# Designing a minibinder against a Stenotrophomonas transcriptional regulator

The target is a transcriptional regulator from Stenotrophomonas, or possibly one domain of it.

Target sequence: MLDNAQTDPTPSSTPPDAAGNTAHKTTFELLELAARFRHPAAVAALLEACIIESNGDAQIIARTLAAIVHAQGVRDFSQRSGVSCRQLRRELTGRRPAQFATVLQVTRTLGLSLHLTATGRDG

Starting binder: SPEKLSKEEKLDIYYSFKKYLIIQKEIVKKAKAAGEEDVEDGNELIESLKQLIELMKRIIRKA

Computed backbone of the complex, before any changes:
Amino acid sequence: MLDNAQTDPTPSSTPPDAAGNTAHKTTFELLELAARFRHPAAVAALLEACIIESNGDAQIIARTLAAIVHAQGVRDFSQRSGVSCRQLRRELTGRRPAQFATVLQVTRTLGLSLHLTATGRDG
Amino acid sequence: SPEKLSKEEKLDIYYSFKKYLIIQKEIVKKAKAAGEEDVEDGNELIESLKQLIELMKRIIRKA
């Protein structure tokens, strides 16, 4: 579980110094952001803001989901969602249209439920 | 029901994704330099991050 999915054996056997610490610190900060979004309400608020600002554009919404999924770790997310890494990468970034089933599986894994509100019944 | 993101939270998210974009660009650059042919998934993530960052800019300016 704690094993790095991308295990890069290659370039340096030792971590870089100050410049490398900046890159490592940035990765750590992104993991902290992903940890904050373990709360489904925060993910929903971000997605809602993006949906409103994009006027419901499907590609923008899918790419927002892609950014969130990748920040959490795509291989771990694939195991939790049952959606293959290939499918996640290709459907959410727009290399192919996202299937509705994929969106449902992704949002469910993020801890979200999709609900519809009829126009004119808000009040 | 979802709570609204505060301006501070929006800025934190925005800067975090800007930093993530820098990291992803370096990963793709190194992969190309190492002769890896299939960096398309990395390029697609870069485009997704750019799009989200621009969207977040608009959201923050309206807040």
């Amino acid at each position: 579980m704690l094993d790095n999915a991308q295990t890069d054996p290659t370039p340096s056997s030792t971590p870089p110094d100050a410049a490398g610490n900046t890159a490592h610190k940035t990765t750590f900060e992104l993991l902290e952001l992903a940890a904050r979004f373990r709360h489904p309400a925060a993910v929903a608020a971000l997605l809602e803001a993006c949906i409103i600002e994009s006027n419901g554009d499907a590609q923008i919404i899918a790419r927002t989901l892609a950014a969130i999924v990748h920040a959490q770790g795509v291989r771990d997310f694939s195991q939790r969602s049952g959606v293959s890494c290939r499918q996640l990468r290709r459907e959410l970034t727009g290399r192919r249209p996202a299937q509705f089933a994929t969106v449902l599986q992704v949002t469910r894994t993020l801890g979200l439920s999709l609900h519809l509100t009829a126009t004119g019944r808000d009040g | 029901s979802p709570e609204k993101l505060s301006k501070e939270e929006k800025l934190d998210i925005y800067y975090s994704f800007k930093k993530y974009l820098i990291i992803q660009k370096e990963i793709v650059k190194k992969a190309k330099a190492a002769g890896e042919e299939d960096v398309e998934d990395g390029n697609e993530l870069i485009e997704s991050l750019k799009q989200l960052i621009e969207l977040m800019k608009r959201i923050i300016r309206k807040a």

Every structure and every statement about binding here comes from computational prediction, not measurement.

## Step 1: Leu55→Met and Arg58→Thr

On the binder's second helix, Leu55 lies against target Cys50 and Glu53, and Arg58 forms a salt bridge with Glu53. What happens when both change?

Result: Predicted affinity decreases sharply. Met55 also reaches target Ser54 and Ile60, but neutral Thr58 cannot keep the salt bridge. Either change could be responsible, and neither is kept.

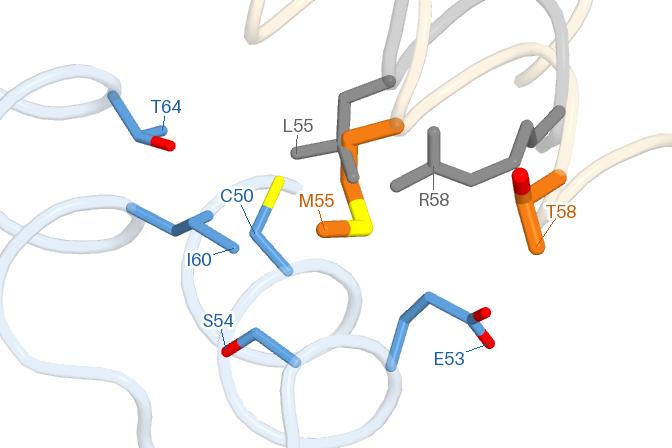
Leu55→Met and Arg58→Thr near target Cys50, Glu53 and Ile60, with old side chains gray, new ones orange and target residues blue. In every panel, a dashed line is a polar contact in that particular model; the text follows the consensus of the predictions, so the two can differ.

## Step 2: Lys19→Arg

Lys19, on the binder's first helix, only grazes target Glu29. How does arginine compare?

Result: Predicted affinity is about the same. Arg19 finds no lasting partner, suggesting a peripheral position. Lysine stays.

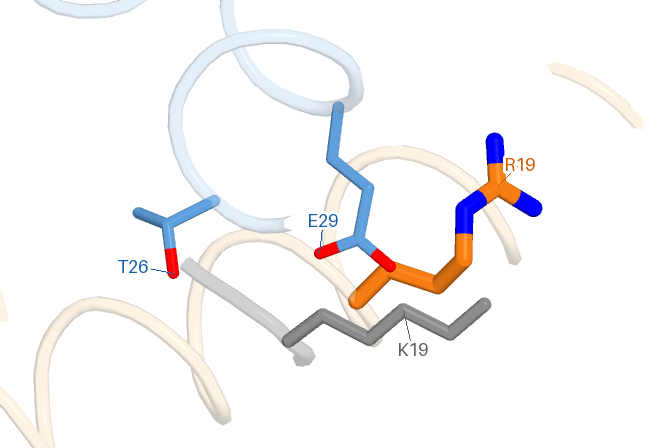
Lys19→Arg near target Thr26 and Glu29.

## Step 3: Lys19→Leu and Leu55→Ile

Lys19 brushes target Glu29, and Leu55 meets target Cys50 and Glu53. What does this hydrophobic pair of changes do?

Result: The calculation strongly disfavors it. Leu19 rests on Glu29 and Ile55 adds target Ile60, but binder Phe17 loses target Leu33 and Ala67. The local gains may come at that cost, and both changes are dropped.

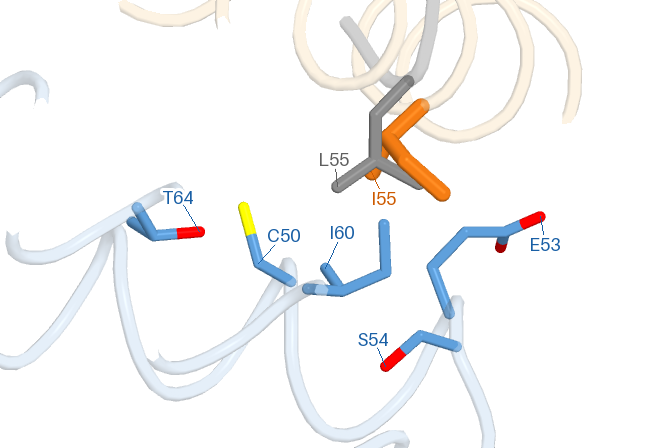
Leu55→Ile near target Cys50, Glu53 and Ile60.

## Step 4: Asp41→Gln

On the binder's second helix, Asp41 touches target Arg89 and pairs with Arg95. What follows from a neutral amide here?

Result: The variant is predicted to bind much worse. Gln41 hydrogen-bonds to Arg89, but the salt bridge is gone. These arginines probably prefer a negative partner, and Asp41 stays.

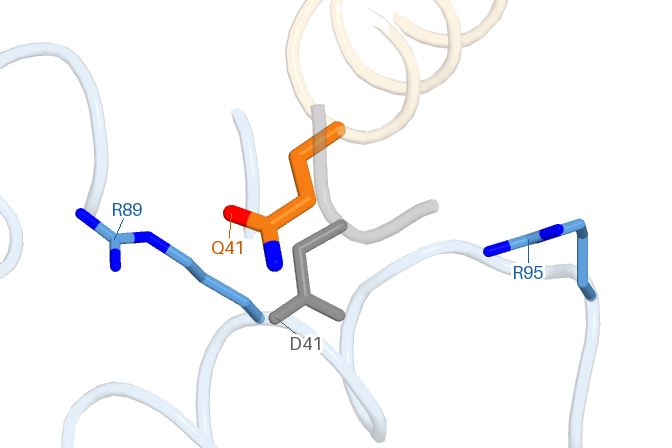
Asp41→Gln near target Arg89 and Arg95.

## Step 5: Phe17→Ala and Leu55→Phe

The binder's Phe17 sits against target Leu33 and Ala67, and Leu55 against target Cys50 and Glu53. What if one shrinks while the other grows?

Result: The pair is predicted to destabilize the complex greatly and is discarded. No reliable binding arrangement emerges, so contacts cannot explain the loss.

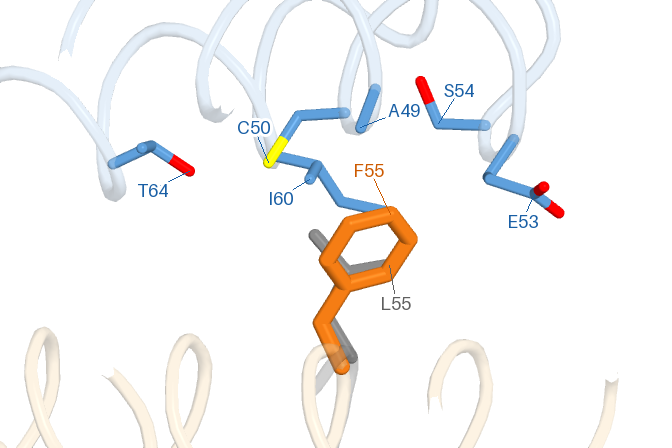
Leu55→Phe near target Cys50, Glu53 and Ile60.

## Step 6: Glu44→Thr

The binder's Glu44 forms a salt bridge with target Arg63 and touches Thr93 and Arg95. How does threonine fare?

Result: Predicted affinity decreases, so Glu44 stays. Thr44 keeps Thr93 and Arg95 but loses the bridge, though that loss may not be the whole explanation.

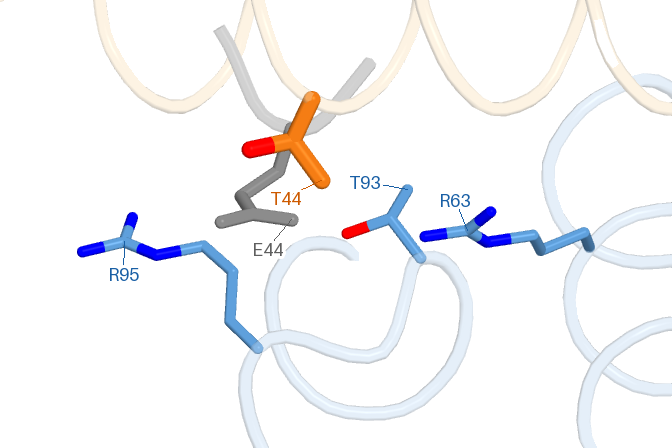
Glu44→Thr near target Arg63, Thr93 and Arg95.

## Step 7: Lys62→Tyr

Near the binder's C-terminus, Lys62 pairs with target Glu53. What does an aromatic ring do here?

Result: This change is heavily disfavored by the calculation and is dropped. Tyr62 hardly reaches Glu53, which likely needs the positive charge that lysine supplies.

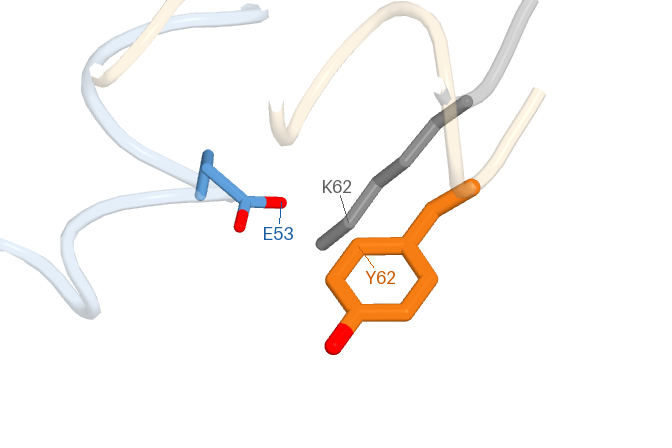
Lys62→Tyr near target Glu53.

## Step 8: Phe17→Ile and Ile59→Lys

The binder's Phe17 contacts target Leu33 and Ala67, while Ile59 lies on target Ala49, Cys50 and Glu53. How do these changes work together?

Result: Predicted affinity falls steeply, and the modelled arrangement is unreliable. Losing the ring or putting charge on a partly nonpolar patch could each be costly. Neither change is kept.

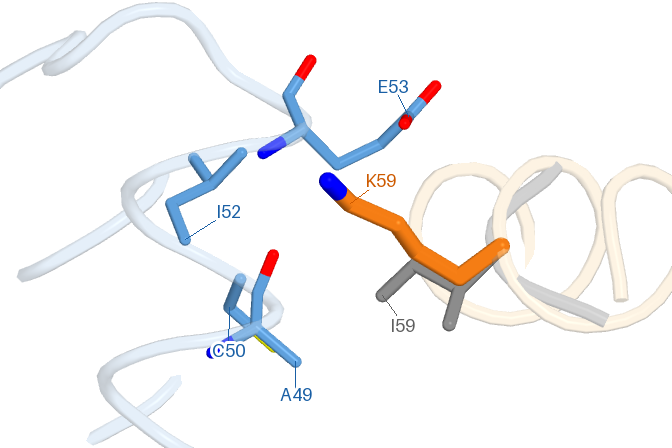
Ile59→Lys, laid onto the earlier design's pose, near target Ala49, Cys50 and Glu53.

## Step 9: Asp41→Glu and Glu44→Leu

The binder's Asp41 pairs with target Arg95, and Glu44 with target Arg63. What if the first acid lengthens and the second becomes hydrophobic?

Result: The calculation shows no clear preference, and the starting design remains the running best. Glu41 preserves its salt bridge, while Leu44 touches target Thr93 and Arg95 without bridging to Arg63. Charge seems to matter more at 41 than at 44.

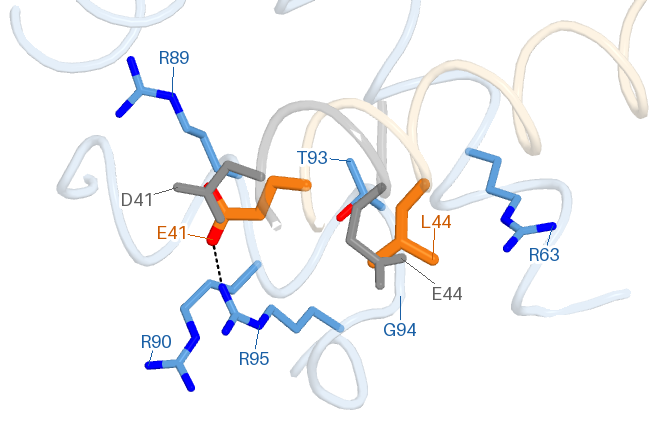
Asp41→Glu and Glu44→Leu near target Arg63, Arg89, Thr93 and Arg95.

## Step 10: Lys30→Glu and Glu44→Asn

Lys30, on the binder's first helix, has no stable target partner, while Glu44 pairs with target Arg63. What comes of changing both?

Result: Predicted affinity increases, and this becomes the running best. Glu30 hydrogen-bonds to target Thr22, Asn44 touches target Thr93, and binder Asp41 gains a salt bridge with target Arg90. These new polar contacts may explain the gain, but neither change can be credited alone.

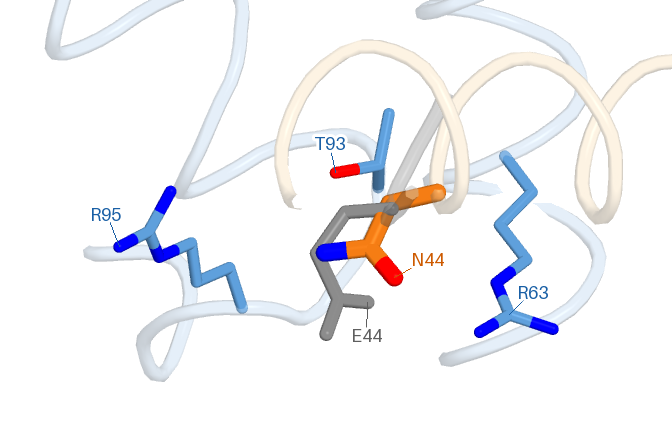
Glu44→Asn near target Arg63, Thr93 and Arg95.

## Step 11: Ile27→Lys and Leu45→Phe

The binder's Ile27 skims target Thr26, and Leu45 rests on target His70. What do a charge and a ring bring?

Result: The design is predicted to bind far worse, and both are dropped. Lys27 has no lasting contact, while Phe45 spreads over target Ala66, Ala67, His70 and Thr93. The new contacts leave the loss unexplained.

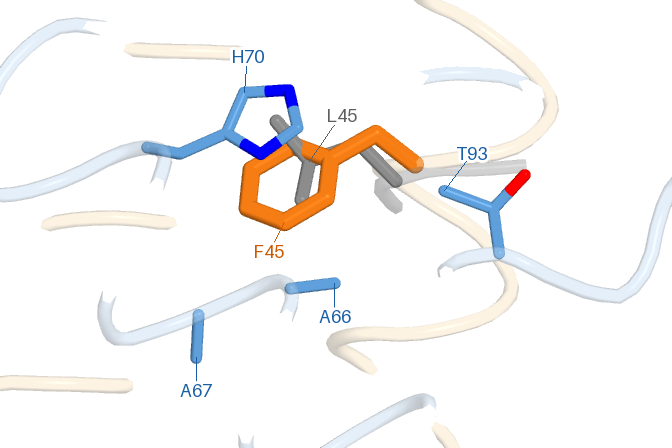
Leu45→Phe near target Ala66, Ala67, His70 and Thr93.

## Step 12: Leu55→Val

The binder's Leu55 covers target Cys50 and Glu53. What does a shorter, branched side chain do?

Result: The calculation disfavors it, and leucine stays. Val55 keeps both contacts and adds target Ile60, but binder Pro2, Leu5 and Phe17 lose contacts. The cost may lie in how this particular design sits overall.

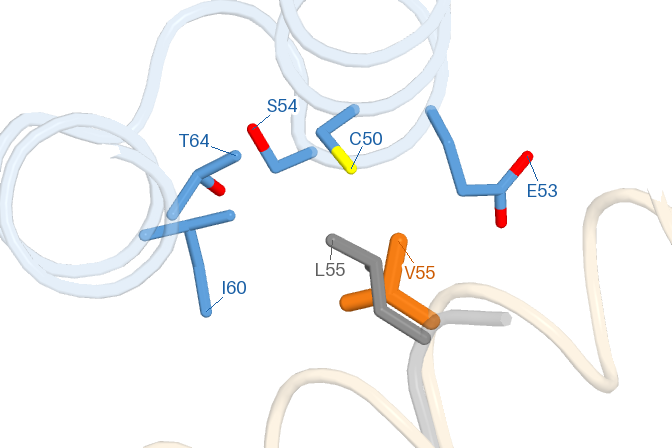
Leu55→Val near target Cys50, Glu53 and Ile60.

## Step 13: Phe17→Ala

In the running best, Phe17 nestles among target Leu33, Phe37 and Ala67. What happens with alanine as the only change?

Result: Predicted affinity drops sharply, so Phe17 stays. Ala17 makes no steady contact, and binder Tyr20 loses target His70 and Ala71. The ring probably anchors the first helix on this hydrophobic patch, consistent with steps 5 and 8.

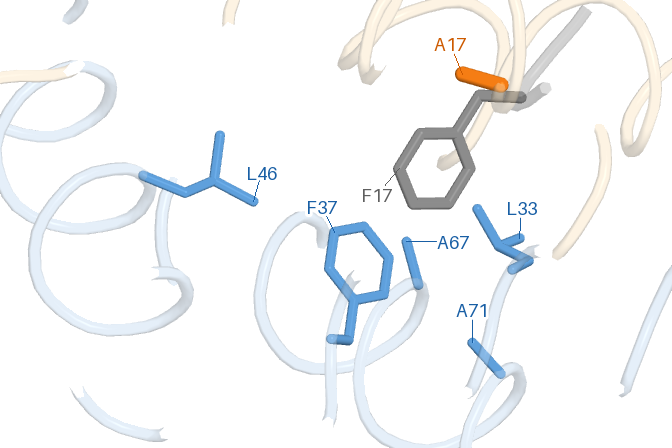
Phe17→Ala near target Leu33, Phe37 and Ala67.

## Step 14: Glu9→Arg

Early in the binder's first helix, Glu9 lightly touches target Arg36. What does reversing its charge do?

Result: The reversal is predicted to destabilize the complex considerably and is dropped. Arg9 finds no stable partner, and repulsion from Arg36 is a plausible cause.

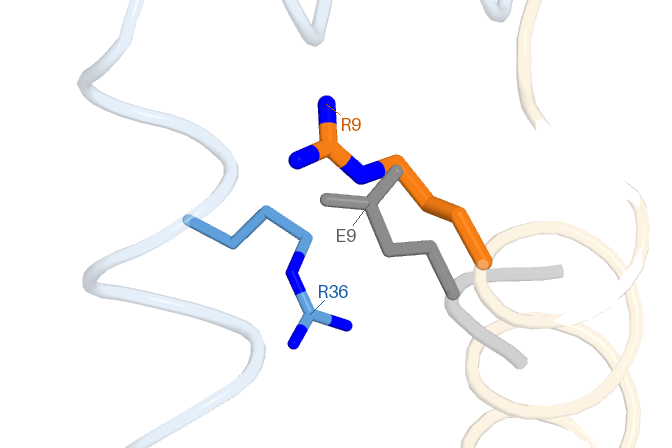
Glu9→Arg near target Arg36.

## Step 15: Tyr20→Met

The binder's Tyr20 touches target Leu30, His70 and Ala71 and hydrogen-bonds to the His70 backbone. How does methionine compare?

Result: The variant is predicted to bind better and becomes the running best. Met20 gives up Leu30 and the hydrogen bond, keeps His70 and Ala71, and adds target Leu33 and Ala67. Its flexible, nonpolar side chain probably fits between these target helices more snugly.

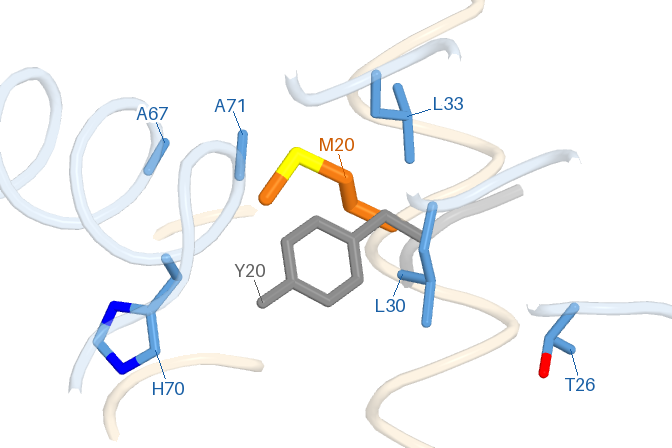
Tyr20→Met near target Leu30, Leu33, Ala67, His70 and Ala71.

## Step 16: Arg58→Tyr and Lys62→Ala

The binder's Arg58 and Lys62 both form salt bridges with target Glu53. What if both become neutral?

Result: Predicted affinity decreases, and neither change is kept. Tyr58 still leans on Glu53, while Ala62 scarcely reaches it. Lost charge pairing is the likely cause, as it may be in steps 1 and 7.

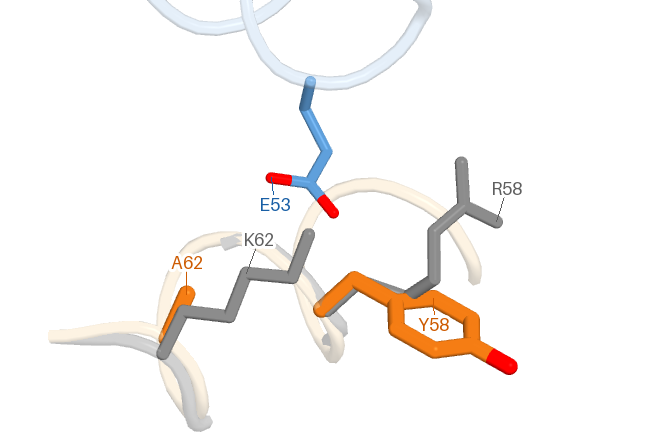
Arg58→Tyr and Lys62→Ala near target Glu53.

## Step 17: Leu55→Val

With Met20 in the binder, Leu55 touches target Cys50, Glu53 and Ser54. How does valine fare in this setting?

Result: Predicted affinity is essentially unchanged, and leucine stays. Val55 trades Ser54 for target Ile60. The contrast with step 12 suggests that valine's cost depends on the rest of the interface.

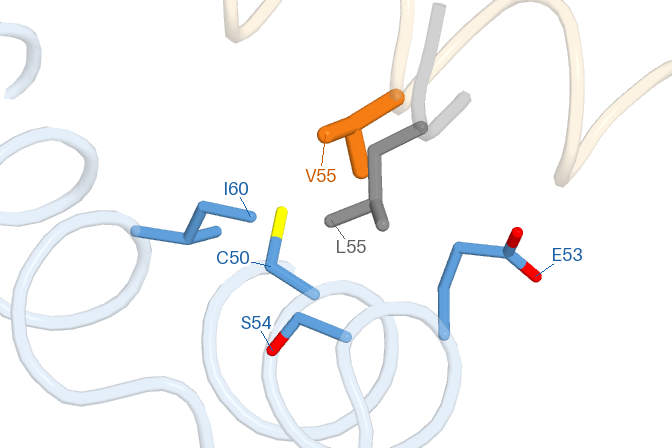
Leu55→Val near target Cys50, Glu53, Ser54 and Ile60.

## Step 18: Ser48→Ala

The binder's Ser48 touches and hydrogen-bonds to target Arg63. What does removing its hydroxyl do?

Result: The calculation rates the two about equally, and serine stays. Ala48 still rests on Arg63, so the hydrogen bond seems to contribute little.

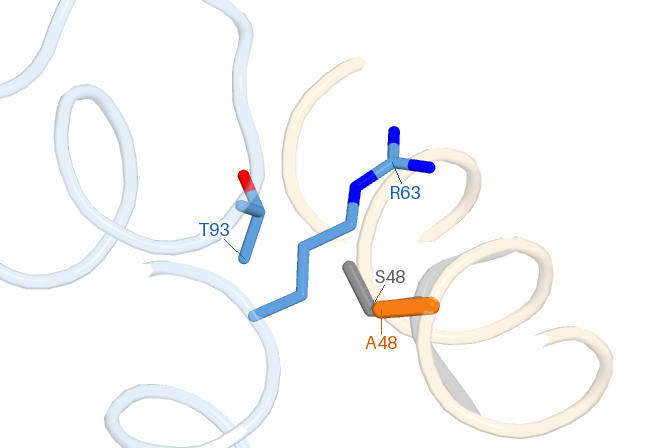
Ser48→Ala near target Arg63 and Thr93.

## Step 19: Leu45→Phe and Ser48→Ala

The binder's Leu45 meets target His70 and Thr93, while Ser48 bonds to target Arg63. What comes of this pair of changes?

Result: Predicted affinity holds steady, and neither is kept. Phe45 adds target Ala66 and Ala67, and Ala48 stays on Arg63. The ring seems tolerated here, which casts suspicion on Ile27→Lys in step 11, although the surrounding design differs.

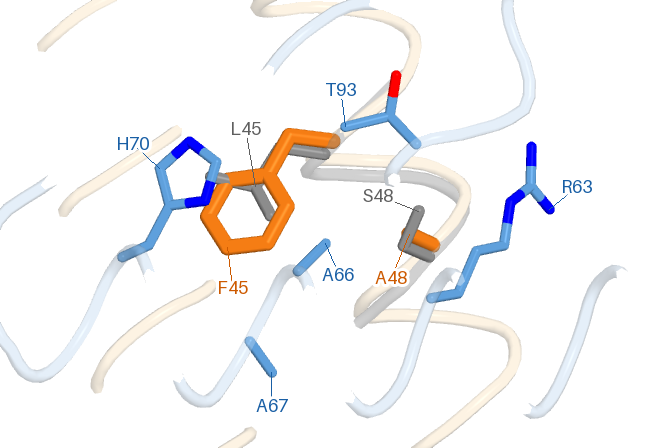
Leu45→Phe and Ser48→Ala near target Arg63, Ala67, His70 and Thr93.

## The overall best design

The best design, from step 15, carries Tyr20→Met, Lys30→Glu and Glu44→Asn. It is predicted to bind far better than the start, with a confidently modelled interface.

Final binder: SPEKLSKEEKLDIYYSFKKMLIIQKEIVKEAKAAGEEDVEDGNNLIESLKQLIELMKRIIRKA

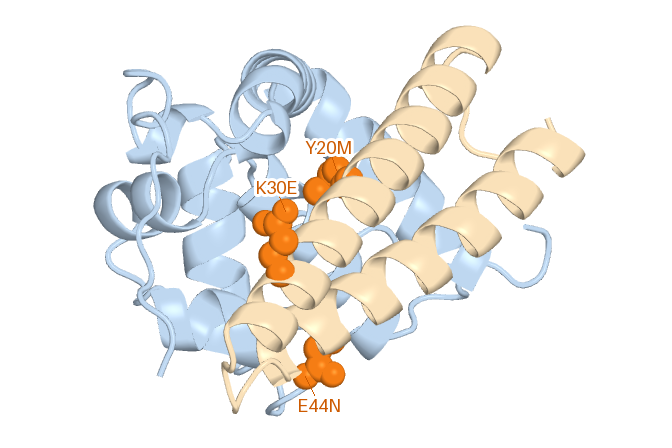
The final complex, with the target pale blue, the binder pale orange and side chains that differ from the start as orange spheres.

## What this target wants from a binder

The predictions favor a hydrophobic center: the binder's Phe17 against target Phe37 and Ala67, and flexible Met20 among target Leu33, Ala67, His70 and Ala71. Binder Leu55 and Ile59 cover a second patch around target Cys50.

Around these, the predictions favor complementary charges. Binder Arg58 and Lys62 pair with target Glu53, while acids at binder positions 38, 40 and 41 face target Arg90 and Arg95. Binder Asp12 and Glu9 lie by target Arg36. Glu30 and Asn44 are favored as a pair, and position 48 accepts serine or alanine.

The predictions argue against shrinking the binder's Phe17, neutralizing Asp41 or the partners of target Glu53, and placing a positive charge at binder position 9. Extra contacts at binder positions 45 and 55 bring no predicted gain in the combinations tried.